Designing an antibody Fv against a SelT/SelW/SelH family protein

The surface covered by the binder was mostly helical, with exposed leucines lying between charged side chains near the C-terminus of the target, a SelT/SelW/SelH family protein from Anaerolineaceae.

Target sequence: MINKLSIEYCVPCQFEKSATDLAAILQDQFGLPKDAITLIPSKKIGTFEVMVNDELIYSKQKSGRLPQPDEIINLILLQKKDRGNG

Starting Fv: VH: EVKLEESGGGLVQPGGSMKLSCVASGFTFSIYYMNWVRQSPEKGLEWVAEISTKAAGGGTHYAESVKGRFTISRDDSKSSVYLQMNNLRPEDTGIYYCTRLRYMGFDYWGQGTLVTVSA VL: DIVLTQSPASLAVSLGQRATISCRASESVSLYGVSLMNWFQQKPGQPPKLLIYSASKLASGVPARFSGSGSGTDFSLNIHPMEEDDIAMYFCQQNAYTPTTFGGGTKLEIK

Predicted structure:
């Protein structure tokens, strides 16, 4: 079960729309309550980091780019598959 | 247009080794998990190996039947995935496909490369 | 390992009629409420082609006459109306458990 999801995003980079759009997509895809998703505004330049249940799913620091939403959905499901069902 | 092209198959004796290559084009290779799947008349479609992305930690998983004998690897700078196959057995015979994982499914497949393990 | 049992093994359907192919999983194939059952078409000499993902979602470029349904352990692929281009083998695949596994296939022909 997804209990918490956070998106940390760079405010000076103007990543807020990317973060809110992603949050809406993930909320709809997984049927999440509003309080399961936390948007974390950050002054750290270039930041866009996605965590699910205290695990790092996606890091712009590692990838060098903003994520596509279906990429994040795939990573969430793969993490669950690798840890719980397989 | 998305393309996956396998190469490196052929005839090999039991106990031999072979390395398959798959070159990708038309998409951002580095963000997708890649897989090898094989097909034979007696076993049908059989998953062989999976490699995650660098961002996800580079983890690998193998079918039990190939564990310890096969190694999957990737080179994102060449948009390529590889399968090193050692100590080959006749039951490893089949068409080997490389495939891209998207939507938790294999949305693009190469044309396949035939591996025949026979004395 | 999750066993996928397809039925029937072979099916002949008249042009314009409905073809229904079933896939039963030995355990529920769901992660986070998403049914991870996929369907593939394979014609002779070609690799498999993804038709349906997540039980019911149509892959890009696949005609709307293909549809998928089901959840838990019981899944179906429907083709309506049947066309000559649909003569092929069809496979289901689950990707909720490692190893990902495939069904044995269903041969679809024109009656």
């Amino acid at each position: 079960m997804i209990n918490k999801l956070s998106i940390e995003y760079c405010v000076p980079c103007q990543f807020e729309k990317s973060a809110t759009d992603l949050a809406a997509i993930l909320q709809d895809q997984f049927g999440l309550p509003k309080d399961a998703i936390t948007l974390i505004p950050s002054k750290k330049i270039g930041t866009f980091e996605v965590m699910v249940n205290d695990e790092l799913i996606y890091s712009k620091q590692k990838s060098g780019r903003l994520p596509q939403p279906d990429e994040i959905i795939n990573l969430i499901l793969l993490q669950k598959k690798d840890r719980g069902n397989g | 247009e998305v393309k996956l092209e396998e190469s490196g198959g052929g005839l090999v004796q039991p106990g031999g080794s072979m390395k398959l290559s798959c070159v990708a084009s038309g998409f951002t290779f580095s963000i997708y998990y890649m897989n090898w799947v094989r097909q034979s008349p007696e076993k049908g479609l059989e998953w062989v190996a999976e490699i995650s992305t660098k961002a996800a930690g580079g983890g690998t998983h193998y079918a039990e039947s190939v564990k310890g004998r096969f190694t999957i690897s990737r080179d994102d700078s060449k948009s390529s995935v590889y399968l090193q196959m050692n100590n080959l057995r006749p039951e490893d015979t089949g068409i080997y496909y490389c495939t891209r994982l998207r939507y938790m499914g294999f949305d693009y497949w190469g044309q396949g490369t035939l591996v025949t393990v026979s004395a | 390992d999750i066993v996928l049992t397809q039925s029937p093994a072979s099916l002949a359907v008249s042009l314009g009629q409905r073809a229904t192919i079933s896939c039963r999983a030995s355990e529920s194939v769901s992660l986070y409420g998403v049914s991870l059952m996929n369907w593939f078409q394979q014609k002779p000499g070609q690799p498999p082609k993804l038709l349906i993902y997540s039980a019911s979602k149509l892959a890009s470029g696949v005609p709307a006459r293909f549809s998928g349904s089901g959840s838990g352990t019981d899944f179906s692929l429907n083709i309506h109306p049947m066309e000559e281009d649909d003569i092929a083998m069809y496979f289901c695949q689950q990707n909720a458990y490692t190893p990902t596994t495939f069904g044995g296939g269903t041969k679809l022909e024109i009656k």

Binder residues carry HC (heavy chain) or LC (light chain) and are numbered sequentially along each chain; residues without a prefix belong to the target. Every structure, and every gain, loss or tie, was a computational estimate rather than a measurement.

In the starting model, CDR-H3 lay along Asp70, Asn74, Leu77 and Leu78, while CDR-L1 reached from the target's N-terminus across to Lys80, Lys81 and Asn85. Each step modified the baseline, the best design so far, and only improvements were carried forward.

1. HC tyrosine 33 to glycine with LC tyrosine 32 to arginine had a likely neutral binding outlook. HC Gly33 gave up the ring's packing against Leu75 and Leu78. LC Arg32 left the hydrophobic patch of Ile2, Phe30, Ile76 and Leu77, but stayed against Lys80 and made a backbone hydrogen bond with Met1. The binder shifted, and new CDR-H1 hydrogen bonds to Gln68 and Asp70 may have offset the losses. The baseline stood.

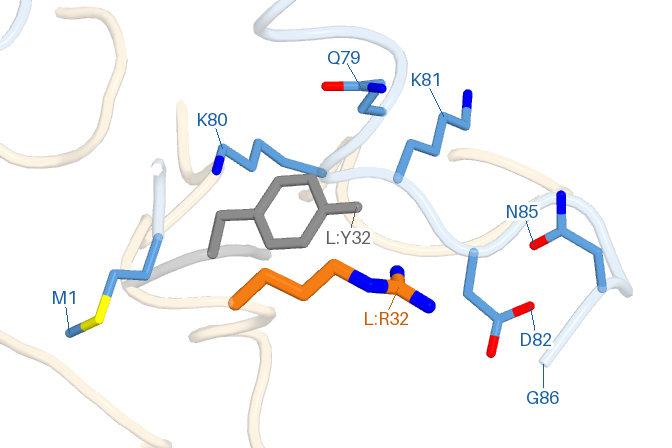
LC tyrosine 32 (gray) to arginine (orange) near target Met1 and Lys80 (blue), with the old binder laid onto the new pose. In every panel, a dashed line is a polar contact in that particular model; some don't hold up in repeat predictions, and the text doesn't count them.

2. Relative to the baseline, HC tyrosine 103 to phenylalanine gave a predicted equivalent binder. The CDR-H3 ring still rested on Asp70, suggesting that its hydroxyl mattered little. A backbone hydrogen bond to Asn74 appeared, while CDR-L1 lost touch with Asn85. The substitution was not kept.

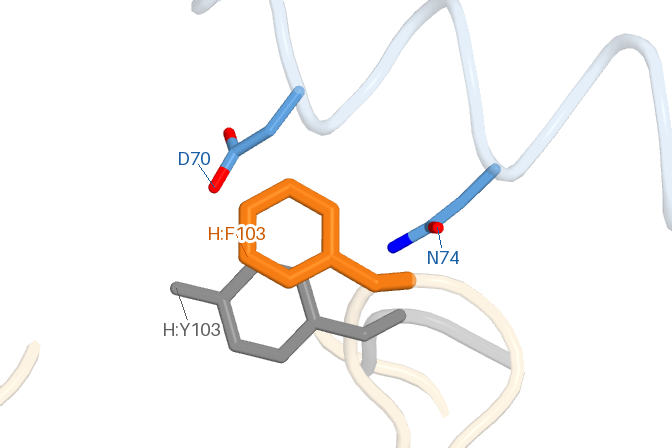
HC tyrosine 103 to phenylalanine, with target Asp70 and Asn74.

3. The complex bearing HC tyrosine 33 to threonine and LC asparagine 95 to histidine was likely far looser than the baseline's. HC Tyr33 had covered Leu75 and Leu78, and LC Asn95 in CDR-L3 had hydrogen-bonded to Lys81. The variant could not be placed reliably on the target, so its contacts were unknown, and neither substitution could be blamed alone.

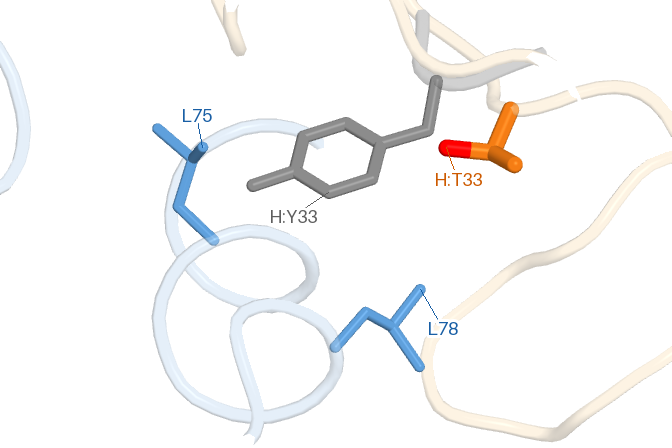
HC tyrosine 33 to threonine, with target Leu75 and Leu78.

4. For HC tyrosine 103 to tryptophan, LC lysine 57 to tyrosine and LC threonine 100 to proline, the predicted binding outlook was strongly negative. HC Tyr103 had rested on Asp70, whereas LC Lys57 and LC Thr100 had only grazed Gln29 and Lys81, respectively. No dependable pose emerged. A larger ring might have crowded the interface, or proline might have distorted CDR-L3.

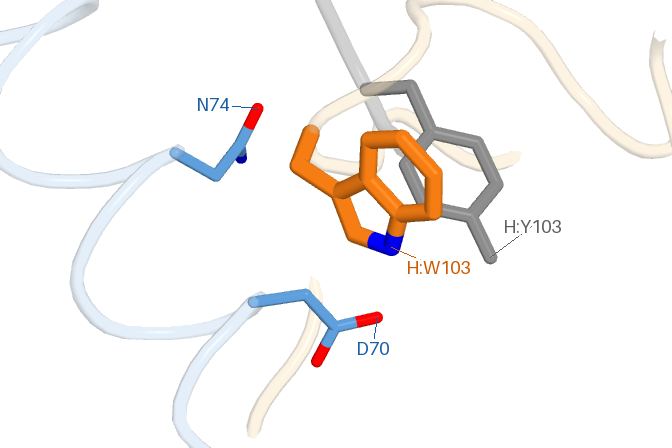
HC tyrosine 103 to tryptophan near target Asp70 and Asn74, with the variant laid onto the earlier design's pose.

5. Against the baseline, HC leucine 101 to valine, LC tyrosine 32 to phenylalanine and LC leucine 36 to valine made a much poorer predicted binder. HC Leu101 had met Leu78, LC Tyr32 had covered the patch around Phe30, and LC Leu36 had brushed Leu77. The new arrangement was uncertain. Each change was conservative, but trimming these side chains together may have spoiled the fit.

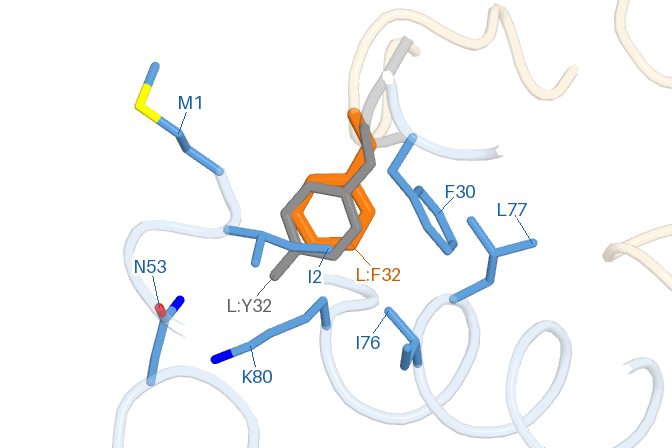
LC tyrosine 32 to phenylalanine, with target Met1, Ile2, Phe30, Ile76, Leu77 and Lys80.

6. With HC tyrosine 33 to phenylalanine and LC leucine 31 to asparagine, the complex was likely much looser. LC Leu31 had lain against Leu77, Lys80, Lys81 and Asn85. Lysine offers a long hydrocarbon stem, which polar asparagine would probably suit less well than leucine. With no trustworthy pose, however, a cost from removing the HC Tyr33 hydroxyl near Leu75 and Leu78 remained possible.

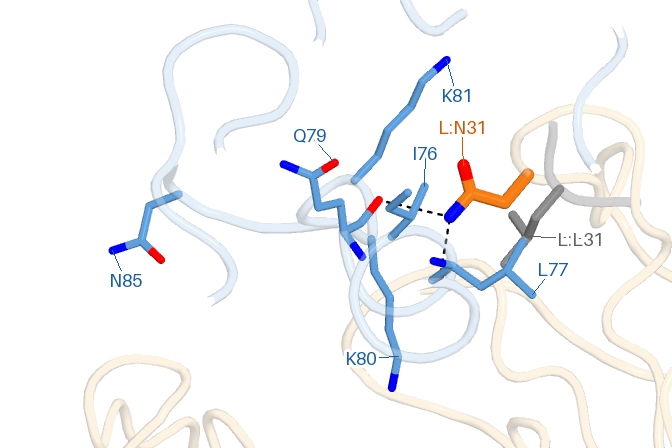
LC leucine 31 to asparagine, with target Leu77, Lys80, Lys81 and Asn85.

7. HC glutamate 50 to valine with LC alanine 96 to tyrosine had a sharply negative computed binding outlook. HC Glu50 in CDR-H2 had sat near the like charge of Asp82, and LC Ala96 had lightly touched Lys81 and Asn85. Removing a repulsion would ordinarily help, but any such benefit was outweighed, and the binder's position was left unresolved.

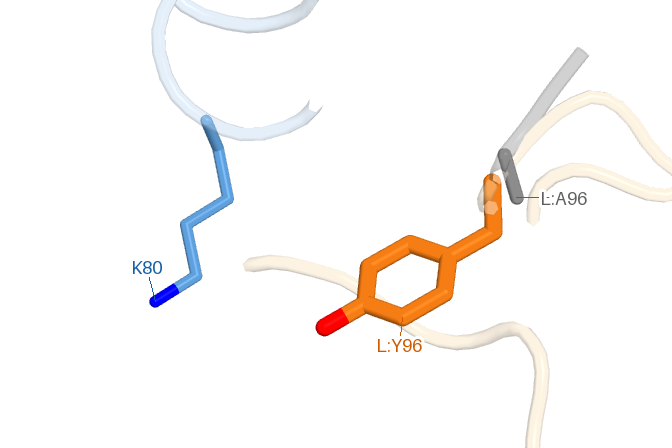
LC alanine 96 to tyrosine, with target Lys80.

8. Relative to the baseline, LC alanine 96 to tryptophan alone was predicted to make a far poorer binder. A methyl group at the fringe of Lys81 and Asn85 became a bulky indole, and no convincing pose resulted. Together with step 7, this suggested that this CDR-L3 position had little room for an aromatic ring.

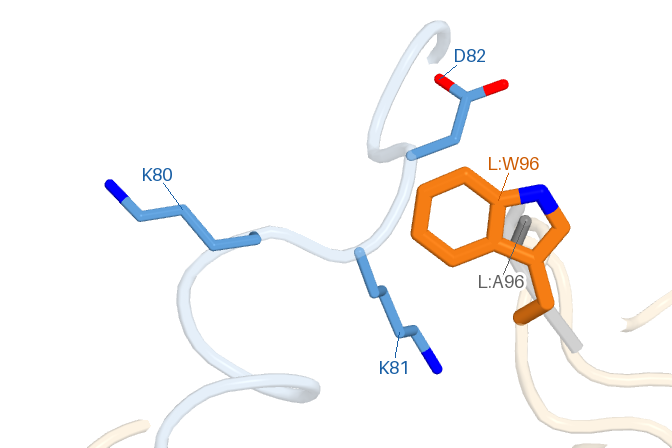
LC alanine 96 to tryptophan, with target Lys80, Lys81 and Asp82.

9. The complex bearing HC isoleucine 31 to tyrosine and HC tyrosine 103 to isoleucine was likely tighter, and this design became the baseline. In CDR-H1, HC Tyr31 kept the contact with Arg65 and exchanged Glu71 for Gln68. HC Ile103 retained Asp70, reached Ile73 and made a backbone hydrogen bond to Asn74. Elsewhere, LC Lys57 gained a hydrogen bond to Gln29, although CDR-L1 lost some contact with Leu77 and Asn85. A ring plausibly suited the long polar side chains, and a branched hydrocarbon suited Ile73, but their contributions were not separated.

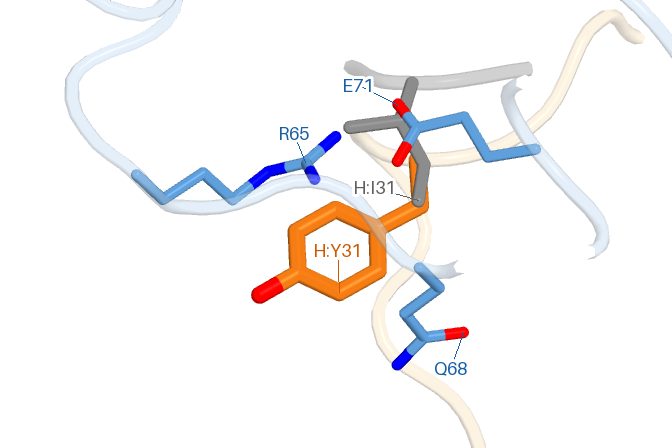
HC isoleucine 31 to tyrosine, with target Arg65, Gln68 and Glu71.

10. For LC threonine 98 to arginine, the binding outlook was likely neutral. The CDR-L3 threonine had scarcely reached Lys81 and Asp82. Arginine formed a salt bridge with Asp82 but also lay against the positively charged Lys81, so attraction and repulsion may have cancelled. The baseline was unchanged.

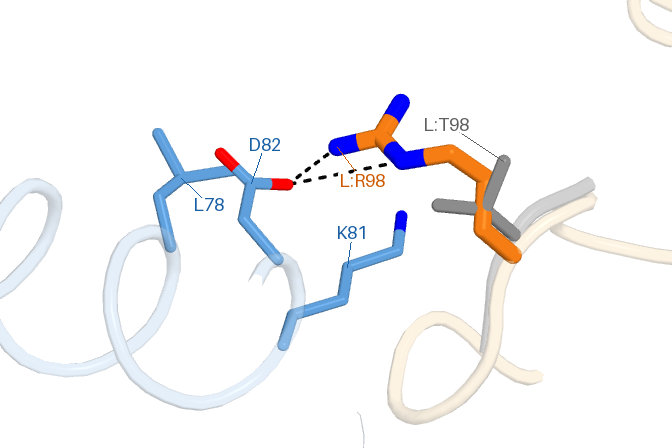
LC threonine 98 to arginine, with target Leu78, Lys81 and Asp82.

11. Compared with the baseline, HC serine 30 to tyrosine, HC arginine 102 to glycine and LC threonine 98 to arginine made a much poorer predicted binder. HC Ser30 had only skimmed Arg65, while HC Arg102 had formed a salt bridge with Asp70 that glycine could not supply. LC Arg98 had been tolerated alone. Without a reliable pose, the contacts could not explain why the combination failed.

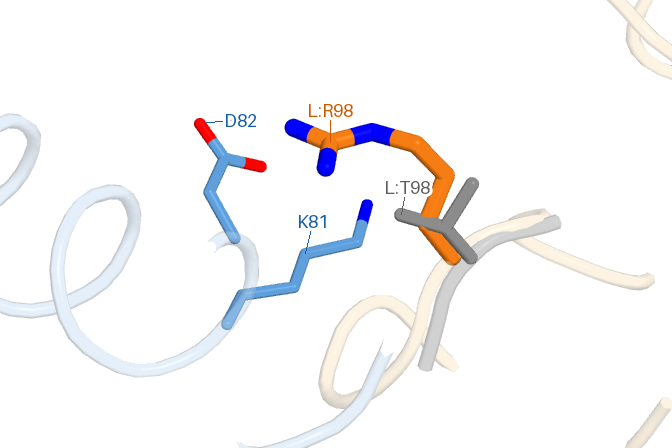
LC threonine 98 to arginine near target Lys81 and Asp82, with the variant laid onto the earlier design's pose.

12. With LC leucine 31 to arginine, the complex was likely far looser. Arginine still lay against Leu77, Lys80 and Lys81, and added a hydrogen bond to the Leu77 backbone. LC Glu27 even gained a salt bridge with Arg83, but HC Leu101 lost Leu78, LC Tyr32 lost Lys80 and LC Tyr97 lost Asn85. The new polar contacts apparently did not compensate. Consistent with step 6, this site beside the lysines seemed to prefer a nonpolar residue.

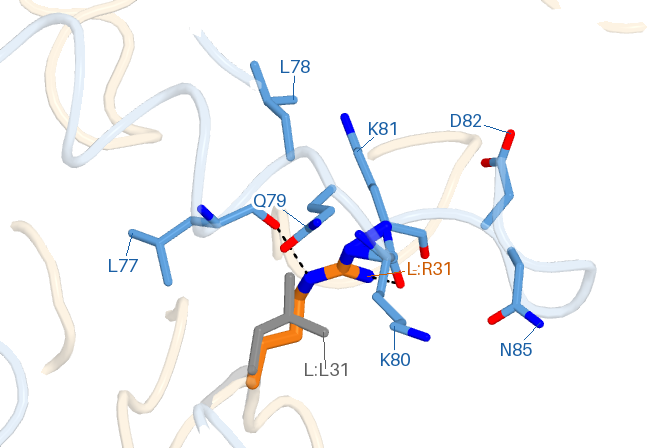
LC leucine 31 to arginine, with target Leu77, Lys80 and Lys81.

13. HC tyrosine 31 to aspartate, HC methionine 104 to alanine and LC tyrosine 32 to leucine had a strongly negative predicted binding outlook. HC Tyr31 had covered Arg65 and Gln68, HC Met104 had spanned Leu77 and Leu78, and LC Tyr32 had occupied the Phe30 patch. No credible pose was found. All the replacements were smaller, so lost packing was a plausible shared cause.

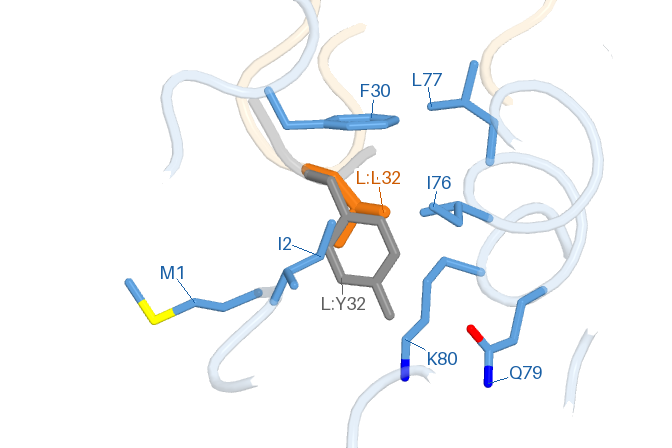
LC tyrosine 32 to leucine, with target Met1, Ile2, Phe30, Ile76 and Lys80.

14. Relative to the baseline, HC serine 30 to tyrosine, LC tyrosine 97 to serine and LC threonine 98 to arginine made a better predicted binder, and all were kept. HC Tyr30 now lay against Arg65, which serine had hardly reached. LC Ser97 gave up the ring's contact with Asn85 and just brushed Lys81, while LC Arg98 again paired with Asp82. Because that arginine alone had been neutral, the gain appeared to need at least one of its companions.

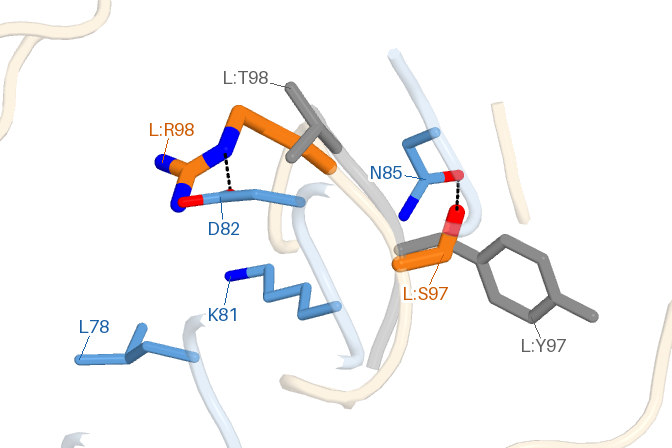
LC threonine 98 to arginine and LC tyrosine 97 to serine, with target Leu78, Lys81, Asp82 and Asn85.

15. The complex bearing HC arginine 102 to glycine was likely tighter than the baseline's, and the substitution was kept. The salt bridge and packing with Asp70 disappeared. Instead, the glycine backbone hydrogen-bonded to Asn74, taking over from HC Leu101 and HC Ile103. Glycine's flexibility may have let CDR-H3 settle against the helix, and exposed salt bridges often contribute little. This design differed from that of step 11 only by LC Ser97, so the serine was decisive in this background, though the contacts did not show why.

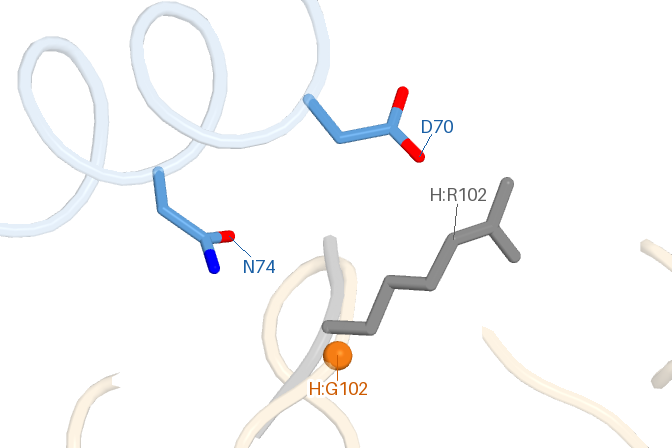
HC arginine 102 to glycine, with target Asp70 and Asn74.

The design from step 15 was the best overall, with a confidently modelled interface and far better predicted binding than the start. It carried HC Tyr30, HC Tyr31, HC Gly102, HC Ile103, LC Ser97 and LC Arg98.

Final Fv: VH: EVKLEESGGGLVQPGGSMKLSCVASGFTFYYYYMNWVRQSPEKGLEWVAEISTKAAGGGTHYAESVKGRFTISRDDSKSSVYLQMNNLRPEDTGIYYCTRLGIMGFDYWGQGTLVTVSA VL: DIVLTQSPASLAVSLGQRATISCRASESVSLYGVSLMNWFQQKPGQPPKLLIYSASKLASGVPARFSGSGSGTDFSLNIHPMEEDDIAMYFCQQNASRPTTFGGGTKLEIK

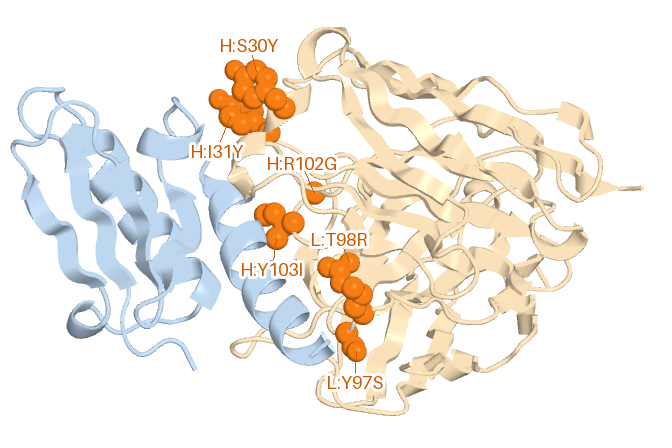
The whole final complex, with the target pale blue, the binder pale orange and side chains that differ from the start as orange spheres.

The predictions favored nonpolar cover along the target's helix: HC Ile103 at Ile73, HC Met104 across Leu77 and Leu78, and LC Leu31 against Leu77, Lys80 and Lys81. The CDR-H3 backbone engaged Asn74, with glycine preferred at HC 102 when accompanied by the small LC Ser97. HC Tyr30 and HC Tyr31 supplied rings against Arg65. HC Tyr33 and LC Tyr32 covered hydrophobic patches, although a shifted pose tolerated their joint replacement. Around this core, polar side chains met polar partners: LC Lys57 with Gln29, LC Asn95 with Lys81 and LC Arg98 with Asp82.

The predictions disfavored arginine, and possibly other polar residues, at LC 31, a large ring at LC 96, and most combinations that trimmed several packing side chains at once. They gave no automatic reward for an added salt bridge, and the value of a substitution depended on the residues that accompanied it.